# A nanobody against an ArsC family transcriptional regulator

Our target was a bacterial ArsC family transcriptional regulator.

Target sequence: MKLYHYPKCSTCKQAIKFLRERGADAQLINIVEQTPSAQELEQMLAIYNGNIKKLFNTSGIQYRELAIKDRLPALSTQQAIELLVNNGMLIKRPFLLLGGNSQVKGAVGFKPEEWSELLV

Starting nanobody, numbered sequentially along the chain: QVQLQESGGGLVQAGGSLRLSCAASGNISSFDYLGWYRQAPGKEREFVAGIGGSRTSYADSVKGRFTISRDNAKNTVYLQMNSLKPEDTAVYYCAAAILSKGALYWGQGTQVTVSS

Structure prediction before any mutation:
């Protein structure tokens, strides 16, 4: 399983602790140094039923400064994914992917109840 | 370096029309997003209309009255403003973005004044 995180994010630290306490072995990737691939973002988008806004860090400074709220309705899904690939601080974190080729599971943002169900 | 220049502002009576233009100058590559924003005295700058590729988006207050369009060959975006109201009075700014860059570029603004 892969966990894209931001080292200074307290929610990401909580998620890492949560996984460690449950013996889940995750590859930790600094989301600023290496963003999720376009394919990984598409997999996460499918998990959220095409709701691209769910993948954005809407409380972040870059989200406000780059006017992302205003731009998203005018962008295609492909353009929105390109924006996320090129701007790791816009991506909602922690960003968790697990599962195999036939069934990819995951979530963005740490919610203990939701993440407990993902690890079953 | 990107420079944006708005034009076409002015004084118009309520119910009238204006067409704003925003031309990009300097070292231009293709913009992936172009938008219009406005700021009335004592208010925050607000979104009016945006265009990215073939998709457009409008603020609820201007839907059906305003139309955004672009001419990619001229690197120019237009705002056609119909059925103008006094509450449309503001300085109108164009904005541009390139998806691969983490920056939003702004014009200097053009005044639109709608008299009753």
């Amino acid at each position: 399983m892969k966990l894209y995180h931001y080292p200074k994010c307290s929610t990401c630290k909580q998620a890492i602790k949560f996984l460690r306490e449950r013996g889940a072995d995750a590859q930790l990737i600094n989301i600023v140094e290496q963003t999720p691939s376009a394919q990984e973002l598409e997999q996460m988008l499918a998990i959220y039923n095409g709701n691209i806004k769910k993948l954005f860090n809407t409380s972040g400074i870059q989200y406000r400064e780059l006017a992302i709220k205003d731009r998203l309705p005018a962008l295609s899904t492909q353009q929105a994914i390109e924006l996320l690939v090129n701007n790791g601080m816009l991506i909602k974190r922690p960003f968790l992917l697990l599962g195999g080729n036939s069934q990819v599971k995951g979530a963005v943002g740490f919610k203990p109840e939701e993440w407990s169900e993902l690890l079953v | 370096q990107v420079q944006l220049q708005e034009s076409g502002g002015g004084l118009v009576q309520a119910g009238g029309s204006l067409r704003l233009s925003c031309a990009a100058s300097g070292n231009i590559s293709s913009f992936d997003y172009l938008g219009w924003y406005r700021q009335a005295p004592g208010k925050e700058r607000e979104f009016v209309a945006g265009i990215g590729g073939s998709r457009t988006s409008y603020a609820d207050s201007v839907k059906g009255r305003f139309t955004i369009s672009r001419d990619n060959a001229k690197n120019t975006v237009y705002l056609q403003m119909n059925s103008l109201k006094p509450e449309d009075t503001a300085v109108y700014y164009c904005a541009a973005a390139i998806l691969s860059k983490g920056a939003l570029y702004w014009g200097q603004g053009t005044q639109v004044t709608v008299s009753s």

Every structure here, and every rise, fall or tie in binding, was computed rather than measured.

## The CDR2 and CDR3 loops

We began in the binder's CDR2 with p.Gly53Asp, and the predicted strength of binding grew. Glycine had only grazed target Gln79, whereas aspartate formed a hydrogen bond with it. A carboxylate is a natural partner for a glutamine amide, which probably explained the gain. This variant became our baseline, the design to beat.

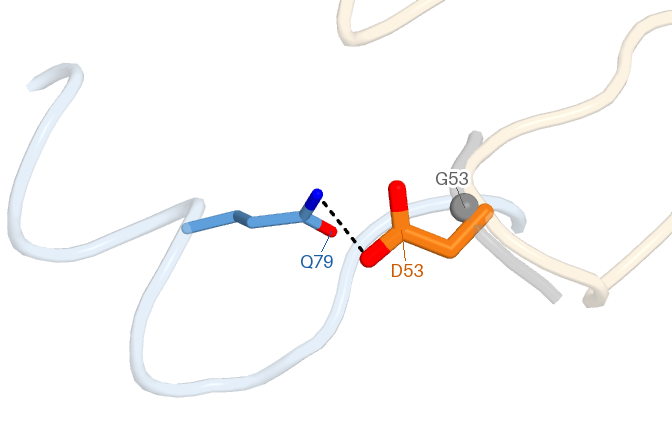
The p.Gly53Asp substitution beside target Gln79, with the old residue in gray, the new side chain in orange and the target in blue. Dashes in these pictures mark polar contacts in a single prediction; the text follows the consensus of the predictions, so the two can differ.

Next came p.Gly102Met/p.Leu104Asn in CDR3, and the predicted outcome was a large loss of affinity. Methionine lay against target Leu66, Leu83, Asn87 and Leu90, where glycine had made little contact. Asparagine traded leucine's contact with target Leu66 for hydrogen bonds to Arg71 and the Glu65 backbone, while binder Leu99 lost target Glu82. Either crowding or the lost nonpolar contact might have been responsible.

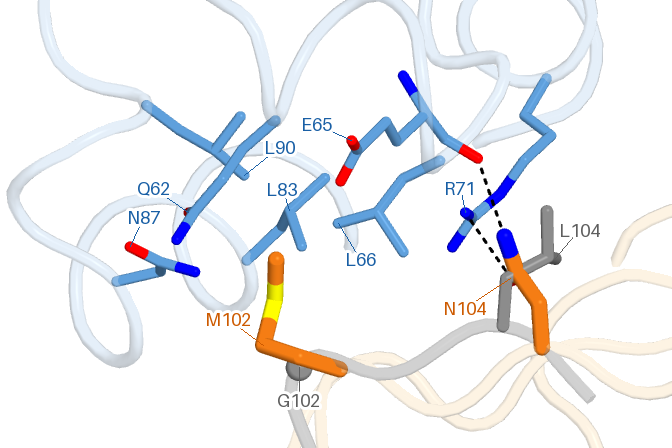
The p.Gly102Met/p.Leu104Asn pair among target residues including Glu65, Leu66, Arg71, Leu83, Asn87 and Leu90.

With p.Gly52Phe in CDR2, the binder was expected to bind far less tightly. Glycine had sat just within reach of target Ala74, and the variant could not be placed reliably on the target. Perhaps there was no room for a ring.

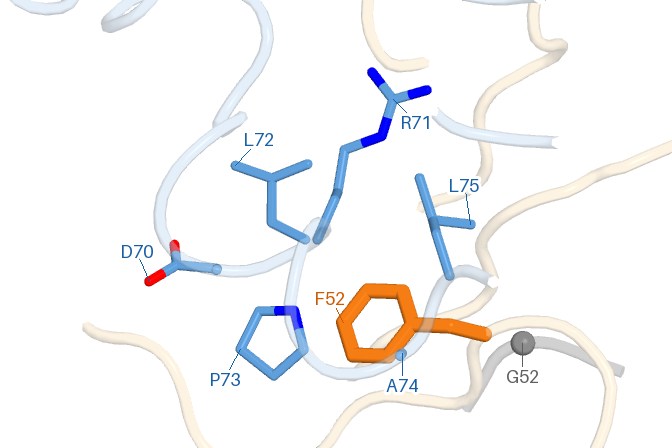
The p.Gly52Phe variant laid onto the baseline's pose, beside target Asp70 through Leu75.

The pair p.Ser57Asn/p.Ser100Asn was a predicted gain for binding. In CDR2, Ser57 had only skimmed target Asp70 and Pro73; the longer asparagine hydrogen-bonded to the Asp70 backbone and rested against Pro73. In CDR3, position 100 stayed in faint contact with target Asn86. The visible change was at 57, but neither substitution was tested alone, so we could not divide the credit. Both joined the baseline.

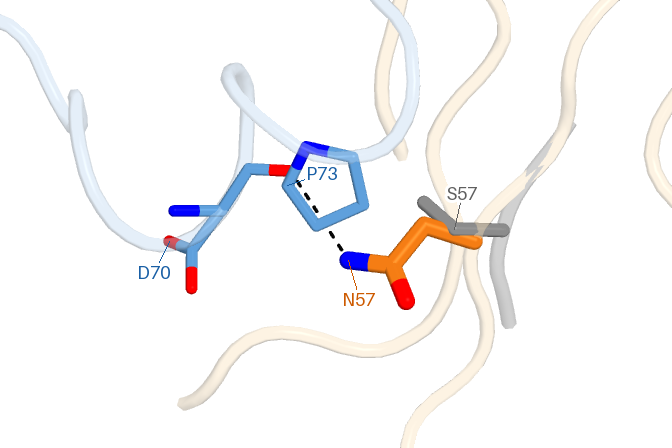
The p.Ser57Asn substitution beside target Asp70 and Pro73.

Relative to that baseline, the reversion p.Asp53Gly made the nanobody a poorer predicted binder. The hydrogen bond to target Gln79 vanished, leaving a glancing contact with target Ala74. That supported our reading of the first trial, and Asp53 stayed.

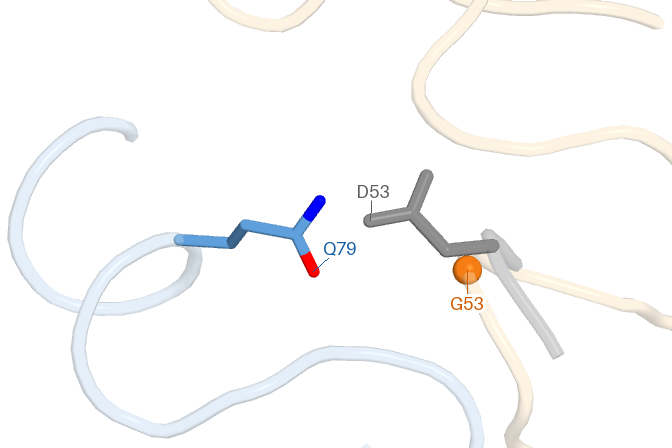
The p.Asp53Gly substitution beside target Gln79.

## Around target Arg71 and Ala74

Over in CDR1, p.Tyr33Trp gave a computed gain in affinity and was carried forward. Tyrosine had leaned on target Arg71 and Ala74, while tryptophan kept only Arg71. The contacts alone did not explain the gain, although a broader aromatic face may have suited the positively charged arginine better.

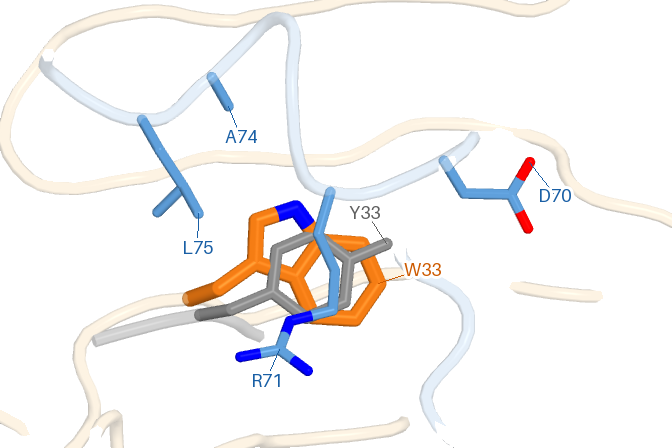
The p.Tyr33Trp substitution with target Asp70, Arg71, Ala74 and Leu75.

For p.Gly52Leu/p.Leu99Phe, spanning CDR2 and CDR3, the modelled strength of binding shrank sharply. Leu52 merely brushed target Ala74, as glycine had, along with Leu75 and Gln79. Phe99 kept target Glu82 and Leu83 but lost Gln79. Binder Arg55 also switched its hydrogen bonding from the target's Leu75 backbone to Gln79 and the Ala74 backbone. Bulk at 52 was again a suspect, though Phe99 may have contributed.

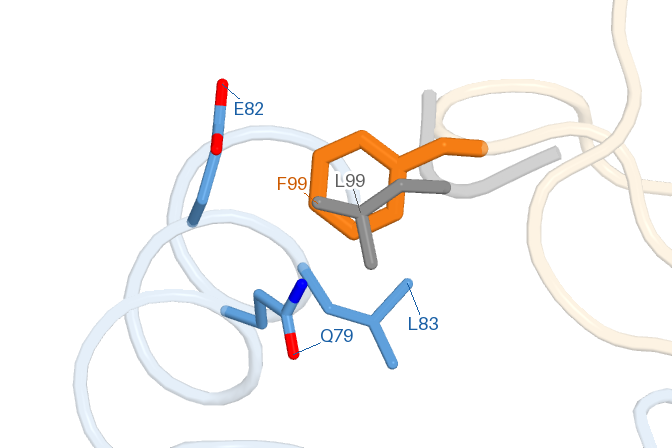
The p.Leu99Phe substitution beside target Gln79, Glu82 and Leu83.

Then came p.Ile98Tyr in CDR3, with essentially no change in predicted affinity. Isoleucine had made no lasting contact, and tyrosine scarcely reached target Arg71. The position seemed peripheral, and the baseline kept isoleucine.

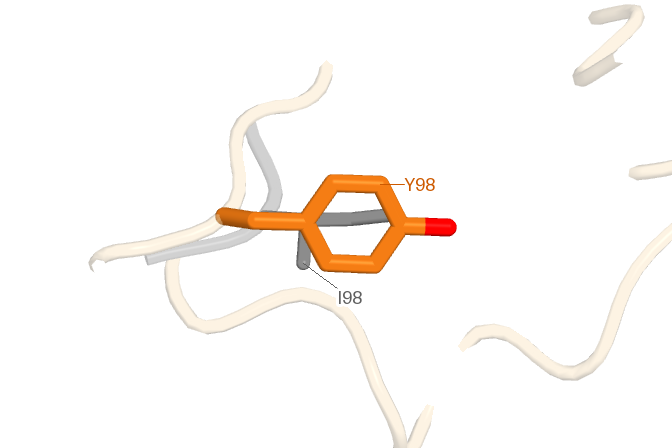
The p.Ile98Tyr substitution, with no target residue close enough to draw.

With p.Gly50Glu in CDR2, the binder was expected to bind much less tightly. Glycine had lightly touched target Ala74, and the glutamate variant yielded no trustworthy arrangement of the complex. Crowding, or a negative charge near target Asp70, was a plausible but unconfirmed cause.

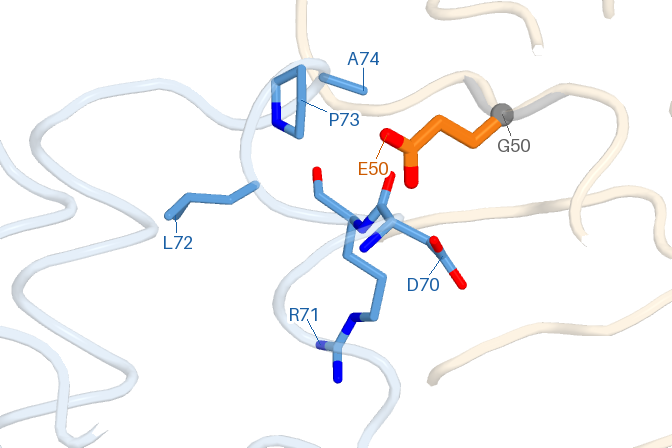
The p.Gly50Glu variant laid onto the baseline's pose, beside target Asp70 through Ala74.

## From target Leu75 to Asn87

Back in CDR3, p.Leu99Ile was predicted to be binding-neutral. Like leucine, isoleucine nestled against target Gln79, Glu82 and Leu83. This patch apparently accepted either branching pattern in a nonpolar side chain of that size. Leucine stayed.

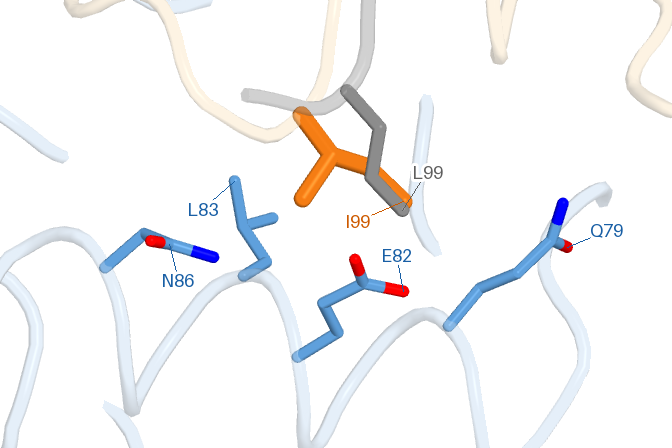
The p.Leu99Ile substitution with target Gln79, Glu82, Leu83 and Asn86.

Relative to the baseline, p.Gly102Asp in the same loop made a roughly equivalent binder in the predictions. A slight contact with target Leu66 gave way to a hydrogen bond with target Asn87. Why did that not help? Possibly the bond only repaid the cost of stripping water from the carboxylate. Glycine was retained.

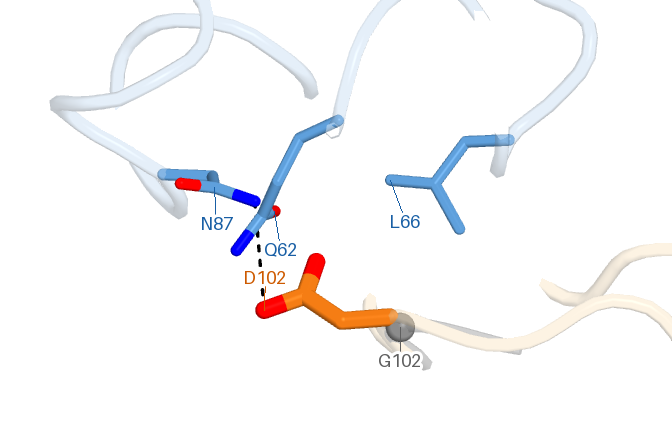
The p.Gly102Asp substitution with target Gln62, Leu66 and Asn87.

The CDR2 variant p.Arg55Gly showed about the same computed affinity and was not adopted. Arginine had lain against target Ala74 and hydrogen-bonded to the Leu75 backbone; glycine hardly reached Ala74. Other contacts may have compensated: binder Trp33 met target Asp70, while binder Asp53 settled against target Gln79 and made a backbone-to-backbone hydrogen bond with Ala74.

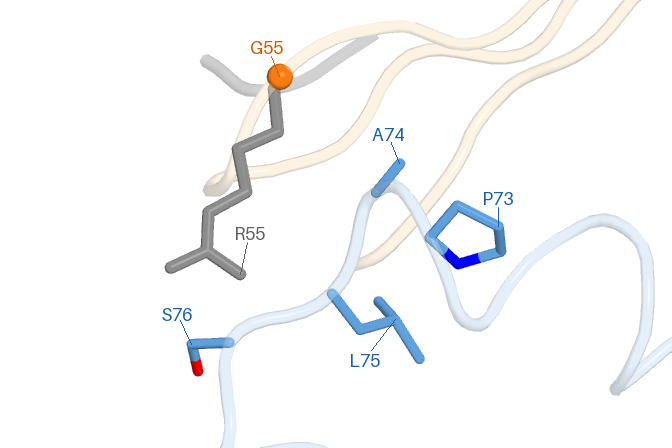
The p.Arg55Gly substitution beside target Pro73, Ala74, Leu75 and Ser76.

For p.Leu99Tyr in CDR3, the predicted strength of binding shrank. Tyrosine contacted target Glu82 and hydrogen-bonded to it, but gave up leucine's contacts with Gln79 and Leu83. The polar bond was seemingly poor payment for that snug fit.

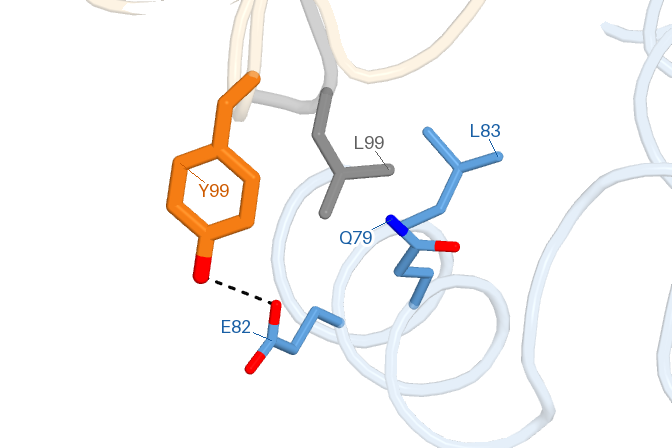
The p.Leu99Tyr substitution beside target Gln79, Glu82 and Leu83.

## From target Leu66 to Ser76

The next trial was p.Gly52Tyr/p.Arg55Gly in CDR2, and the predicted outcome was a large loss of affinity. Tyrosine reached well beyond glycine, pressing against target Arg71, Ala74 and Leu75 and hydrogen-bonding to Arg71. Position 55 lost its bond to the target backbone, and the binder shifted on the target. Since p.Arg55Gly alone had been neutral, tyrosine was the likelier cause, perhaps by forcing that shift.

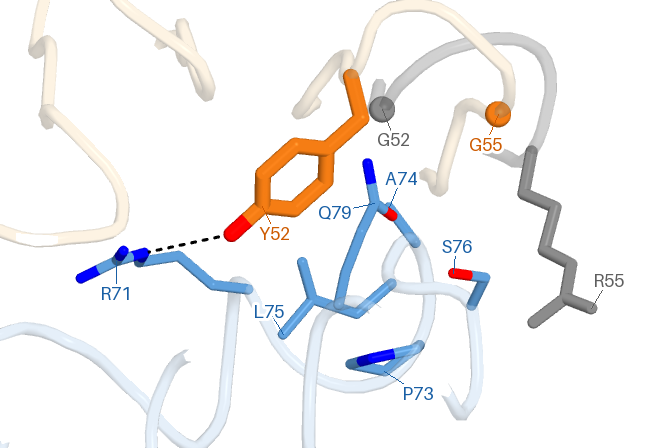
The p.Gly52Tyr/p.Arg55Gly pair among target residues including Arg71, Ala74 and Leu75.

With p.Leu104Phe in CDR3, the binder was expected to bind less tightly. Phenylalanine preserved leucine's contact with target Leu66 and added Ala67 and Arg71, so the contacts did not explain the loss. A rigid ring may simply have fitted less comfortably.

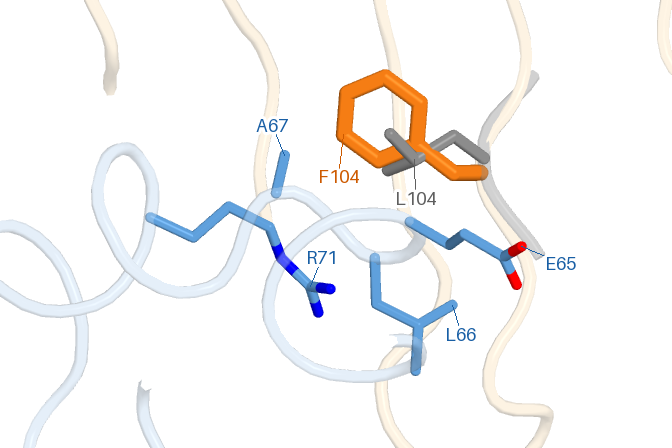
The p.Leu104Phe substitution with target Glu65, Leu66, Ala67 and Arg71.

In CDR2, p.Arg55Met was modelled as binding-neutral. Methionine gave up the hydrogen bond to the target's Leu75 backbone but lay along Ala74, Leu75 and Ser76, and binder Trp33 gained contact with Leu75. These changes may have balanced out, and arginine stayed.

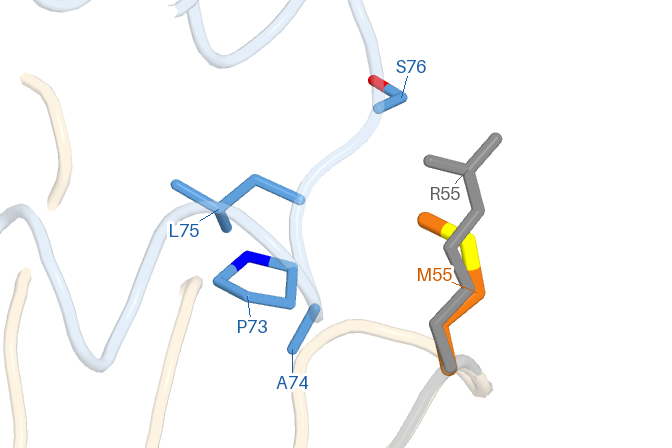
The p.Arg55Met substitution beside target Pro73, Ala74, Leu75 and Ser76.

## The whole interface

The best design overall was p.Tyr33Trp/p.Gly53Asp/p.Ser57Asn/p.Ser100Asn. It was predicted to bind far better than the starting nanobody, with a confidently modelled interface.

Final sequence: QVQLQESGGGLVQAGGSLRLSCAASGNISSFDWLGWYRQAPGKEREFVAGIGDSRTNYADSVKGRFTISRDNAKNTVYLQMNSLKPEDTAVYYCAAAILNKGALYWGQGTQVTVSS

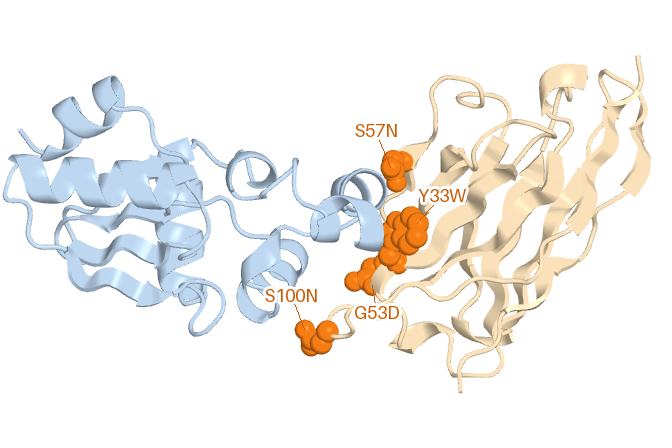
The final complex, with the target in pale blue, the binder in pale orange and the side chains that differ from the start as orange spheres.

So what did this target want from a binder? The predictions favored a broad aromatic at 33 against target Arg71, aspartate at 53 for target Gln79, and the asparagine pair at 57 and 100. In the final model, Asn57 engaged the target's Asp70 backbone and Pro73, and Asn100 now hydrogen-bonded to target Glu82 and Asn86. They also favored aliphatic side chains in CDR3: leucine or isoleucine at 99 against target Gln79, Glu82 and Leu83, and leucine at 104 against target Leu66.

The binder's framework residues Tyr37 and Phe47 met target Asp70, and its Ala97 met target Arg71, though none of these was varied. Binder positions 55, 98 and 102 tolerated the single substitutions tried.

The predictions argued against replacing the binder's glycines at 50 and 52, and against aromatic rings at 99 and 104. At 52 and 104 especially, touching more of the target did not mean tighter predicted binding.